# Replacements in a nanobody against 5-formyltetrahydrofolate cyclo-ligase

The target was 5-formyltetrahydrofolate cyclo-ligase from Alphaproteobacteria.

Target sequence: MGMNLQNISDKKKSLRKTAIQERELTSKYKRDKFATKLVNISHHYLSDGAIIAGYYPIKTELDIMPLMKHLSIVGHKILLPCITDSKILEFRDWDINKAILTQNIYAIPEPIEGQLLIPDYVYVPALLYDKNKYRLGYGGGFYDATIDYYRKNFSTKFIGVCYPANIKNNIYHEKHDQKVDFVIDLGKKYIID

Starting nanobody, numbered sequentially along the chain: QVQLVETGGGLVQAGGSLRLSCVASGGTFSRYNMGWFRQAPGKERDFVAGILASNDVPYYQDSVKGRFTISRDNAKNTVYLQMNSLKPEDTAVYYCKAFSLPRRPGEPPINVWGRGTLVTVSS

The predicted pose of the binder on its target:
């Protein structure tokens, strides 16, 4: 007995609502602790001197800013995503110390200067990840389209990040949904690959 | 319609060099990102090297860094792959690809493959 497309869409909508509520309950202490854990585990999987795309954390997203600052200090080039007219994100070099950002049509800060570059690694935020490396995002489809494009055209690797409570055994996925390459489980200090 | 033709493949001994060329016809070459991919027997097609239209920045698979160089000549509508220090593991059919993101709403992405050129590296 399988779910039809409407049932999957309704399940995803309900899961998003629950995941957002769960994230709002995560204390500032826990959020800061997970941000630090993300920095500490990063040397296990990142190549030296890699070009790395992060994201600008908004609302209650896992705070990747300490990681991006650390990676910049140790010699990585840091990029941030920029919206295009397609659903495919582009990435611009961003000097984290100068912070010249402009809000896009979704009120998310993005760089307007800096060179367009192809990342070696992209950190992908989501509301949920599952053990098969599928994610549940905010419903815009940007990272699914982006993963498909970069995987077909480059050797970019995609790293899923979220709070450990938001890693589930199985979330529903559709035919066009894309897996990430691995997910960081900050609760267990383990990489789901 | 964009068409891509690869040349320069052949048989070479390990340690040798080859230069692949990919000539594009149709469309506006200077607007395309260009890439080289390869498919070894029994394997899936893998990225080898790419070069962006916007800034000519090259990108390489780790296994070819320092040995292969991608370049482009917009006047000749051609992308090159200089392959040095070749190894038997480099044996594959090499494919040229032209691709771009849409620049305007409703414009389809460009995603065109060449026919491939065989490179065989003997031990």
């Amino acid at each position: 007995m399988g779910m039809n497309l409407q049932n999957i869409s309704d399940k995803k909508k309900s899961l998003r609502k629950t995941a957002i509520q769960e994230r709002e309950l995560t204390s500032k202490y826990k959020r800061d602790k997970f941000a630090t854990k993300l920095v500490n585990i990063s040397h296990h999987y990142l190549s030296d001197g890699a070009i790395i795309a992060g994201y600008y954390p908004i609302k209650t997203e896992l705070d990747i800013m300490p990681l991006m600052k650390h990676l910049s200090i140790v010699g990585h080039k840091i990029l941030l995503p920029c919206i295009t007219d397609s659903k495919i994100l582009e990435f611009r070099d961003w000097d984290i110390n100068k912070a010249i950002l402009t809000q896009n049509i979704y009120a998310i800060p993005e760089p307007i200067e800096g060179q367009l570059l192809i990342p070696d690694y992209v950190y992908v935020p989501a509301l949920l990840y599952d053990k098969n490396k599928y994610r549940l995002g905010y419903g815009g489809g940007f990272y699914d389209a982006t993963i498909d494009y970069y995987r077909k055209n480059f050797s970019t690797k995609f790293i899923g990040v979220c709070y450990p409570a938001n890693i589930k055994n199985n979330i529903y996925h559709e035919k066009h949904d894309q897996k990430v390459d691995f997910v960081i489980d900050l609760g267990k200090k383990y990489i789901i690959d | 319609q964009v068409q891509l033709v690869e040349t320069g493949g052949g048989l070479v001994q390990a340690g040798g060099s080859l230069r692949l060329s990919c000539v594009a016809s149709g469309g506006t070459f200077s607007r395309y990102n260009m890439g080289w991919f390869r498919q070894a027997p029994g394997k899936e097609r893998d990225f080898v090297a790419g070069i962006l239209a916007s800034n000519d920045v090259p990108y390489y698979q780790d296994s070819v860094k320092g040995r292969f160089t991608i370049s482009r000549d917009n006047a000749k509508n051609t992308v090159y792959l200089q392959m040095n220090s070749l190894k038997p593991e480099d044996t594959a059919v090499y494919y040229c690809k032209a691709f771009s993101l849409p620049r305007r709403p409703g414009e389809p992405p460009i995603n065109v493959w060449g026919r491939g050129t065989l490179v065989t590296v003997s031990s």

All structures and binding effects described here were computed, and none was measured.

## Phe99Val

In the starting nanobody, the initial template, Phe99 of CDR3 lay against target Tyr149, Asn153 and Phe154. With valine there, computed binding went down sharply. The mutant could not be placed reliably on the target, probably because valine is too short to cover the surface that the phenyl ring had covered.

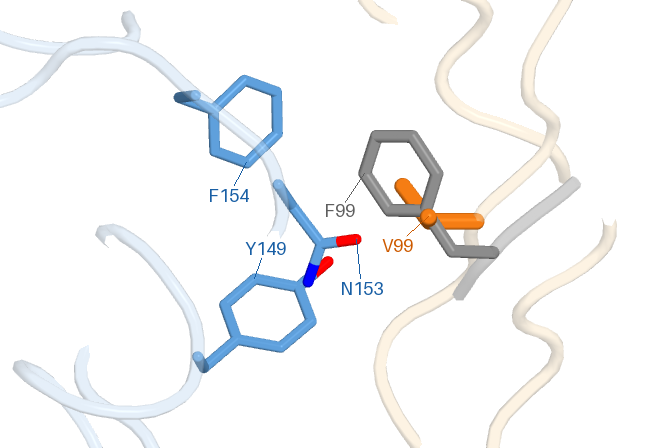
Phe99Val beside target Tyr149, Asn153 and Phe154, with the old side chain gray, the new one orange and target residues blue. Only one of the repeated predictions is pictured each time, with dashes for its possible hydrogen bonds; only those that persist from model to model count as bonds in the text.

## Tyr59Leu and Pro105Gly

Tyr59 in CDR2 touched target Leu117 and Ile118 and hydrogen-bonded to the Ile118 backbone, while Pro105 in CDR3 rested on target Asp85. The double mutant ranked far lower, and its position was uncertain. Leucine has no side-chain hydrogen-bonding group and glycine loosens loops, so either could have been responsible.

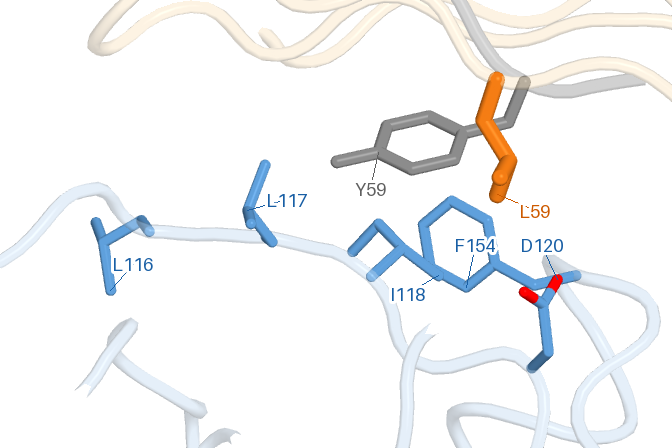
Tyr59Leu near target Leu117, Ile118 and Asp120.

## Asn111Asp

Asn111 in CDR3 had no lasting contact with the target. The aspartate mutant was expected to be a stronger binder and became the template. Aspartate made no lasting contact either, so the contacts did not explain the gain.

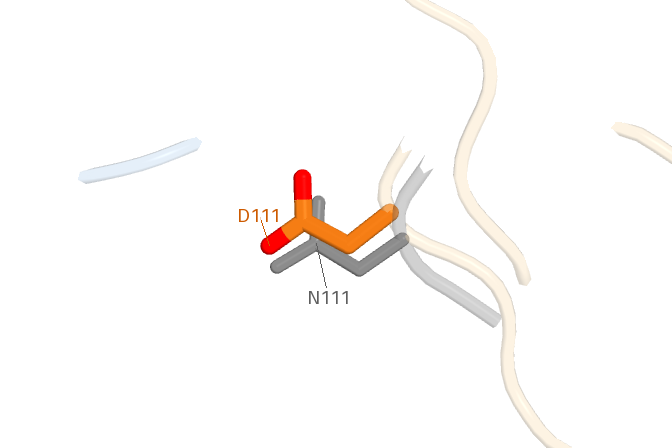
Asn111Asp, with no target residue close enough to draw.

## Arg103Val

Arg103 in CDR3 formed a salt bridge with target Glu90. Computed binding stayed about level with valine, and the template was kept. Valine leaned against target Thr84, which may have offset the missing bridge; exposed charge pairs also often contribute little.

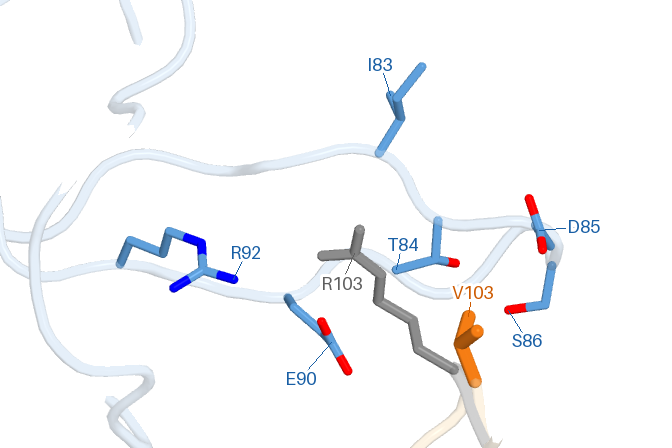
Arg103Val near target Thr84, Glu90 and Arg92.

## Tyr59Trp

This replacement changed only Tyr59, the nanobody's contact with target Leu117 and Ile118. The mutant was expected to be a much weaker binder and had no dependable binding geometry. The broad, rigid indole may have been unable to fit while preserving the hydrogen bond to the target backbone.

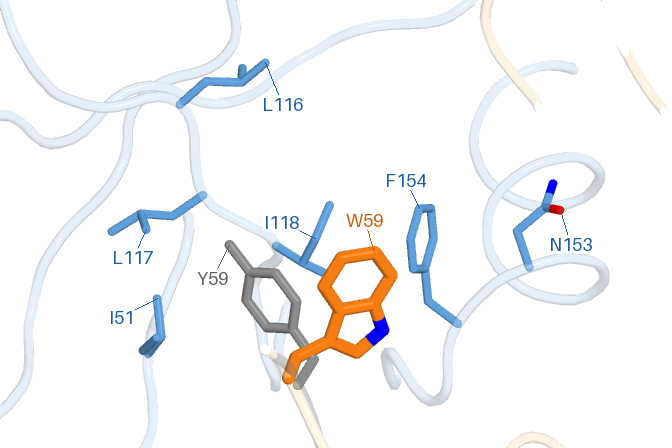
Tyr59Trp near target Leu117, Ile118 and Phe154.

## Leu52Trp and Asn55Ala

In CDR2, Leu52 sat against target Ile118 and Phe154, and Asn55 hydrogen-bonded to the backbone of target Leu116. Together the replacements were far inferior by the score, and no convincing complex emerged. Tryptophan may have crowded the hydrophobic patch, and alanine could not supply the side-chain hydrogen bond, but their effects were not separated.

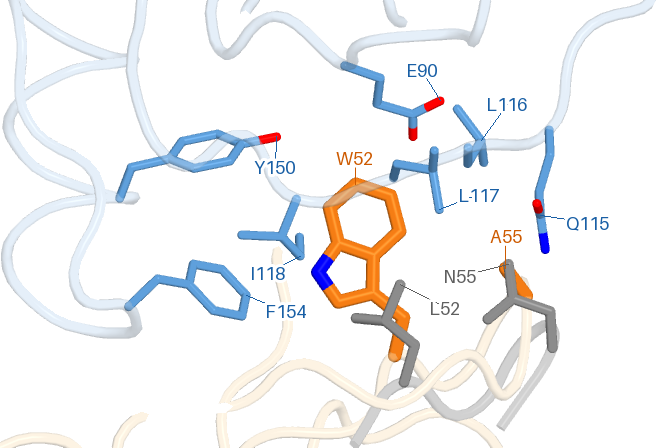
Leu52Trp and Asn55Ala near target Leu116, Ile118 and Phe154.

## Pro102Glu

Pro102 in CDR3 only grazed target Ser86. Glutamate sent computed binding steeply down and left the nanobody's placement unresolved. So light a contact hardly explained this; proline's restricted backbone may have been holding the loop in shape.

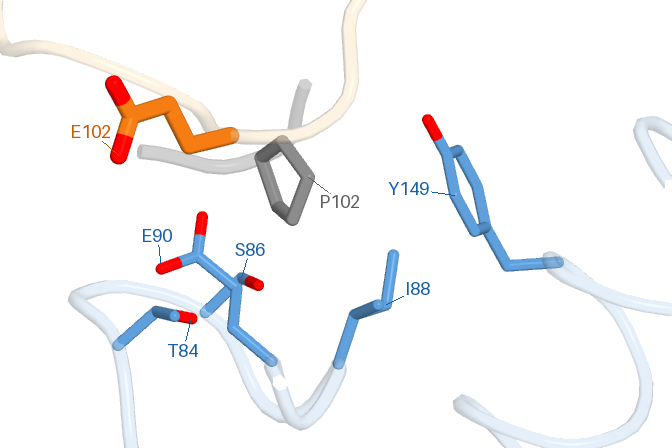
Pro102Glu near target Ser86, Ile88 and Glu90.

## Asn33Phe and Pro102Ser

Asn33 in CDR1 brushed target Tyr149, and Pro102 brushed target Ser86. This mutant ranked far below the template, with no trustworthy docked position. Loss of proline's rigidity was again plausible, although the added bulk at nanobody position 33 could also have contributed.

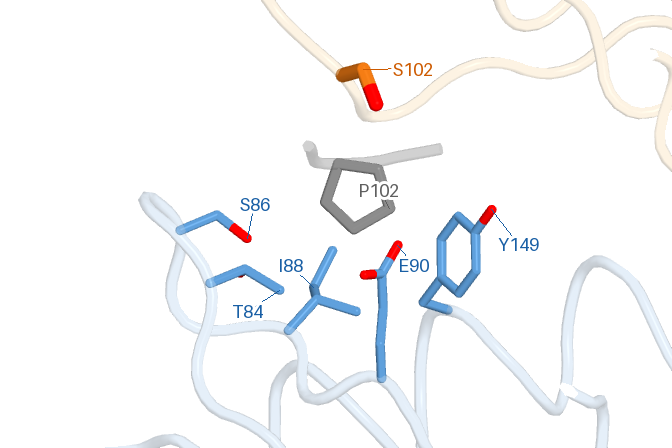
An overlay of Pro102Ser near target Thr84, Ser86 and Ile88.

## Lys97Gln

Lys97 in CDR3 hydrogen-bonded to target Asn153 and to the backbone of target Lys152. The glutamine mutant was expected to bind much more weakly, and its orientation was unclear. These target residues lie at the end of a helix, where free carbonyl oxygens probably suit a long, positively charged donor better than a neutral amide.

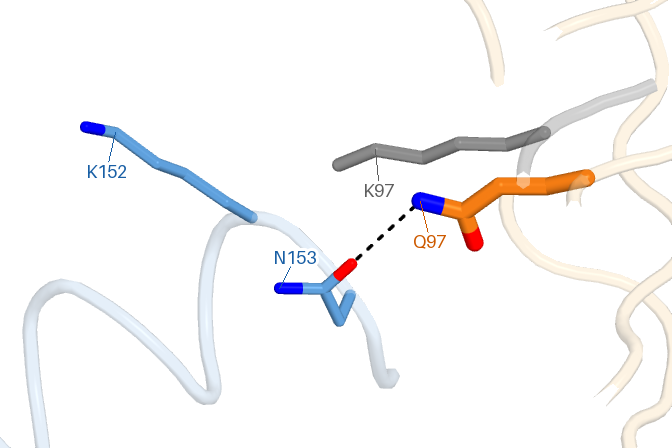
Lys97Gln beside target Lys152 and Asn153.

## Asn33Trp and Leu52Tyr

Nanobody Asn33 lightly touched target Tyr149, while Leu52 contacted target Ile118 and Phe154. With both made aromatic, computed binding fell a long way. No reliable complex was found, suggesting too little room for a ring at one or both sites.

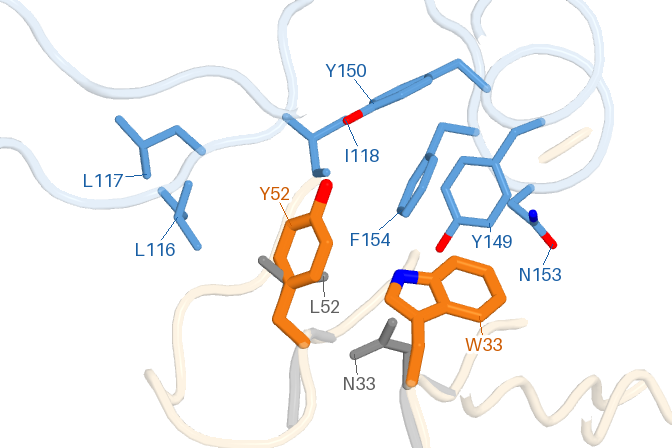
An overlay of Asn33Trp and Leu52Tyr near target Ile118, Tyr149 and Phe154.

## Lys97Thr and Phe99Tyr

Both CDR3 residues met target Asn153, with Lys97 also bonding to the target's Lys152 backbone and Phe99 covering its Tyr149 and Phe154. The pair proved greatly inferior by the score and could not be positioned with certainty. Threonine lacks lysine's reach and charge, which might have sufficed, so the effect of tyrosine's extra hydroxyl remained unknown.

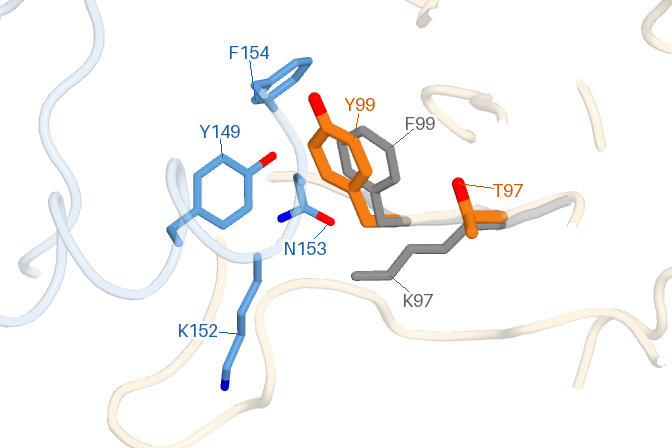
An overlay of Lys97Thr and Phe99Tyr near target Tyr149, Lys152, Asn153 and Phe154.

## Leu101Pro

In the template, Leu101 of CDR3 rested against target Tyr149. Computed binding went up with proline, and this mutant became the template. Proline kept that contact, although nanobody Arg103 lost its salt bridge to target Glu90. A second proline next to Pro102 may have stiffened the loop in a favorable shape.

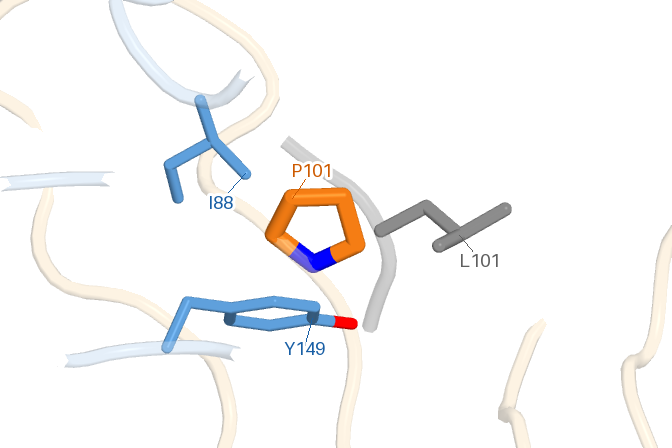
An overlay of Leu101Pro beside target Ile88 and Tyr149.

## Phe99Glu

Nanobody Phe99 still covered target Tyr149, Asn153 and Phe154. Putting glutamate there ranked the mutant far lower, without a settled binding arrangement. As with valine, the ring's packing was presumably missed, and burying a carboxylate among aromatic residues would add a further cost.

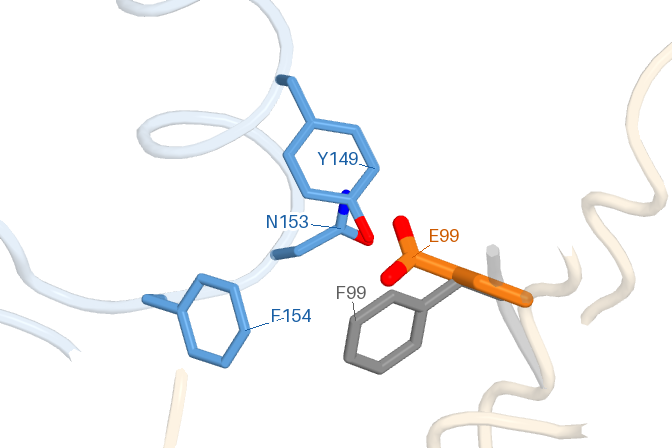
An overlay of Phe99Glu near target Tyr149, Asn153 and Phe154.

## Ser54Val

Ser54 in CDR2 made glancing contact with target Leu116. The valine mutant ranked about equal and was not carried forward. Its contact was just as marginal, suggesting a peripheral position, and nanobody framework residue Phe47 stopped touching target Asn153.

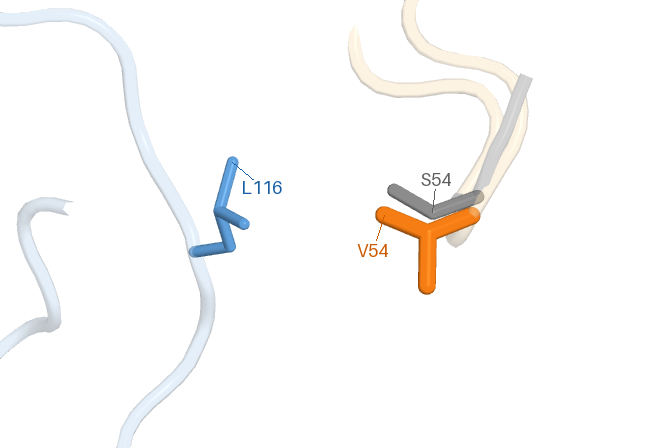
Ser54Val beside target Leu116.

## Pro105Leu

Pro105 of the template's CDR3 scarcely reached target Asp85. Leucine left computed binding essentially unchanged, so the template stood. It formed a backbone-to-backbone hydrogen bond with target Asp85 and touched target Lys87. These additions may simply have balanced the lost rigidity of proline.

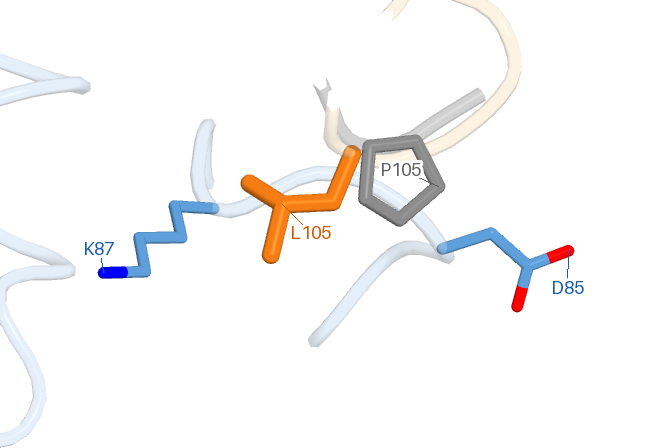
Pro105Leu beside target Asp85 and Lys87.

## Tyr59Lys and Glu107Leu

Nanobody Tyr59 contacted target Leu117 and Ile118 and bonded to the Ile118 backbone, whereas Glu107 in CDR3 had no persistent target contact. This mutant was expected to be a much stronger binder and became the template.

Lys59 gave up target Leu117 but kept both interactions with Ile118 and added a salt bridge to target Asp120. Unlike leucine or tryptophan, lysine offers a slender hydrocarbon stem with a charged donor at its tip, which seemed to suit this site. Leu107 made no persistent contact, yet CDR3 engaged differently: the Ser100 backbone bonded to target Tyr149, the Pro102 backbone bonded to target Thr84 and Ser86, and Pro101 left target Tyr149. Neither replacement was tested alone, so the credit could not be divided.

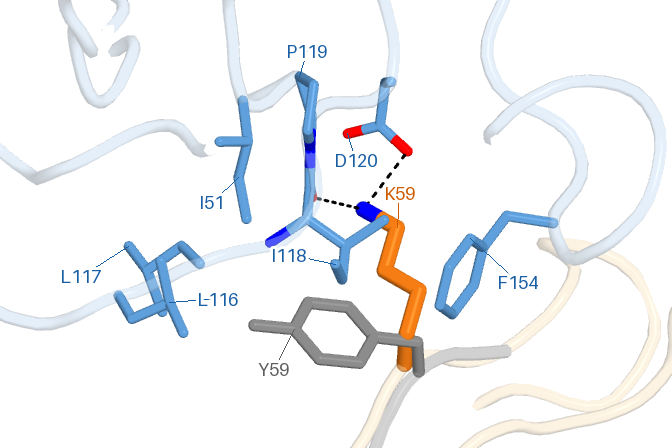
Tyr59Lys near target Leu117, Ile118 and Asp120.

## Lys97Glu

Nanobody Lys97 retained its hydrogen bonds to target Asn153 and the Lys152 backbone. Reversing its charge drove computed binding far down, and no well-defined complex remained. A carboxylate cannot donate to carbonyl oxygens, consistent with this site needing a positive donor.

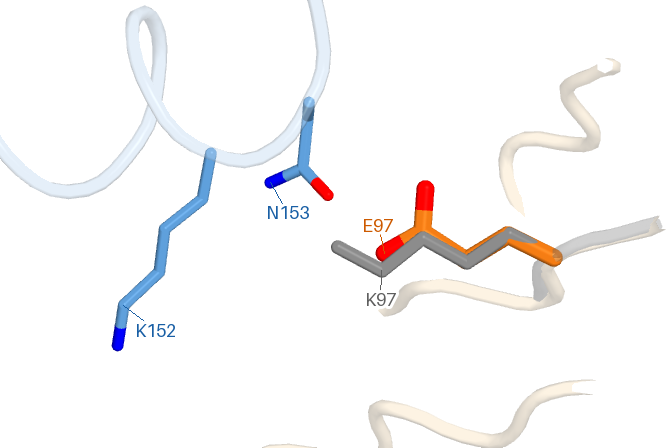
An overlay of Lys97Glu beside target Lys152 and Asn153.

## Val57Leu and Pro102Gly

Val57 in CDR2 touched target Gln115. Nanobody Pro102 now nestled against target Ile88, Glu90 and Tyr149, with backbone hydrogen bonds to target Thr84 and Ser86. The double mutant ranked much lower and its placement was doubtful, so the template was retained. Glycine removed both the ring and its backbone restraint, a likely cause, though the larger Leu57 could not be excluded.

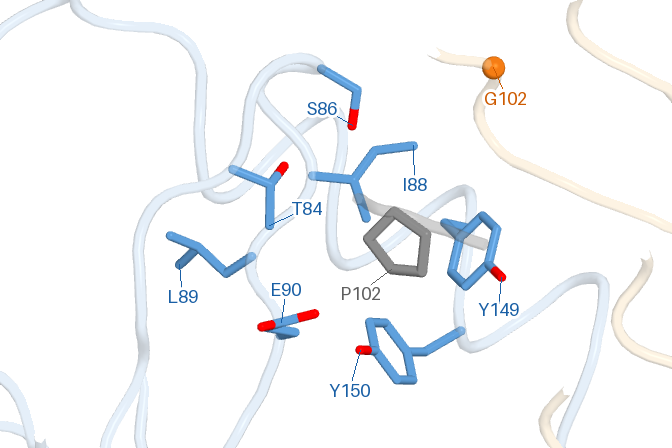
An overlay of Pro102Gly near target Thr84, Ser86, Ile88, Glu90 and Tyr149.

## The final design and what the target wants

The best design carried Tyr59Lys, Leu101Pro, Glu107Leu and Asn111Asp. It ranked far above the start, and its interface was predicted with confidence.

Final sequence: QVQLVETGGGLVQAGGSLRLSCVASGGTFSRYNMGWFRQAPGKERDFVAGILASNDVPKYQDSVKGRFTISRDNAKNTVYLQMNSLKPEDTAVYYCKAFSPPRRPGLPPIDVWGRGTLVTVSS

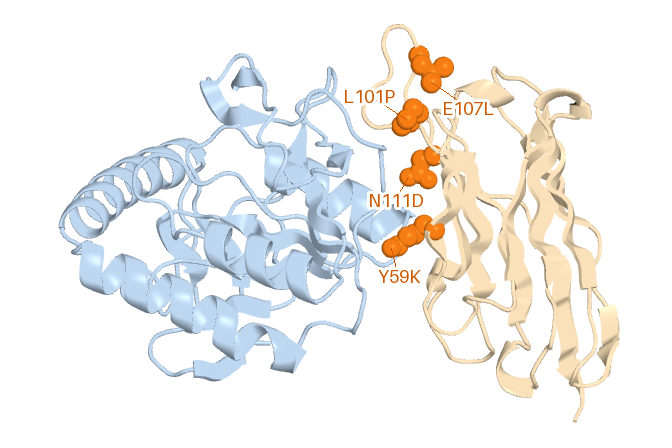
The final complex, with the target pale blue, the nanobody pale orange and side chains that differ from the start as orange spheres.

Around target Tyr149 to Phe154, the predictions favored a phenyl ring at nanobody position 99 and lysine at 97, bonding to the helix end. Framework Phe37 and Phe47 added packing on target Asn153 to Ser155, and nanobody Asn33 hydrogen-bonded to target Tyr149.

Along target Gln115 to Asp120, the favored CDR2 had modest hydrophobic side chains at 52 and 57, asparagine at 55 for the target backbone, and lysine at 59 reaching both backbone and carboxylate. Those choices rested on paired replacements and were less certain individually.

Near target Thr84 to Glu90, the predictions favored prolines at nanobody positions 101 and 102, with the CDR3 backbone supplying hydrogen bonds. Nanobody Arg103 bridged to target Glu90 again in the final design, but positions 54, 103 and 105 each tolerated a hydrophobic replacement. The preferred Asp111 and Leu107 had no direct contacts to explain their role.

The predictions argued against a small or acidic residue at nanobody position 99, removing the positive charge at 97, placing tryptophan at 59 or giving up Pro102. Large aromatics at 33 and 52 also looked best avoided, though they were tested only in combinations.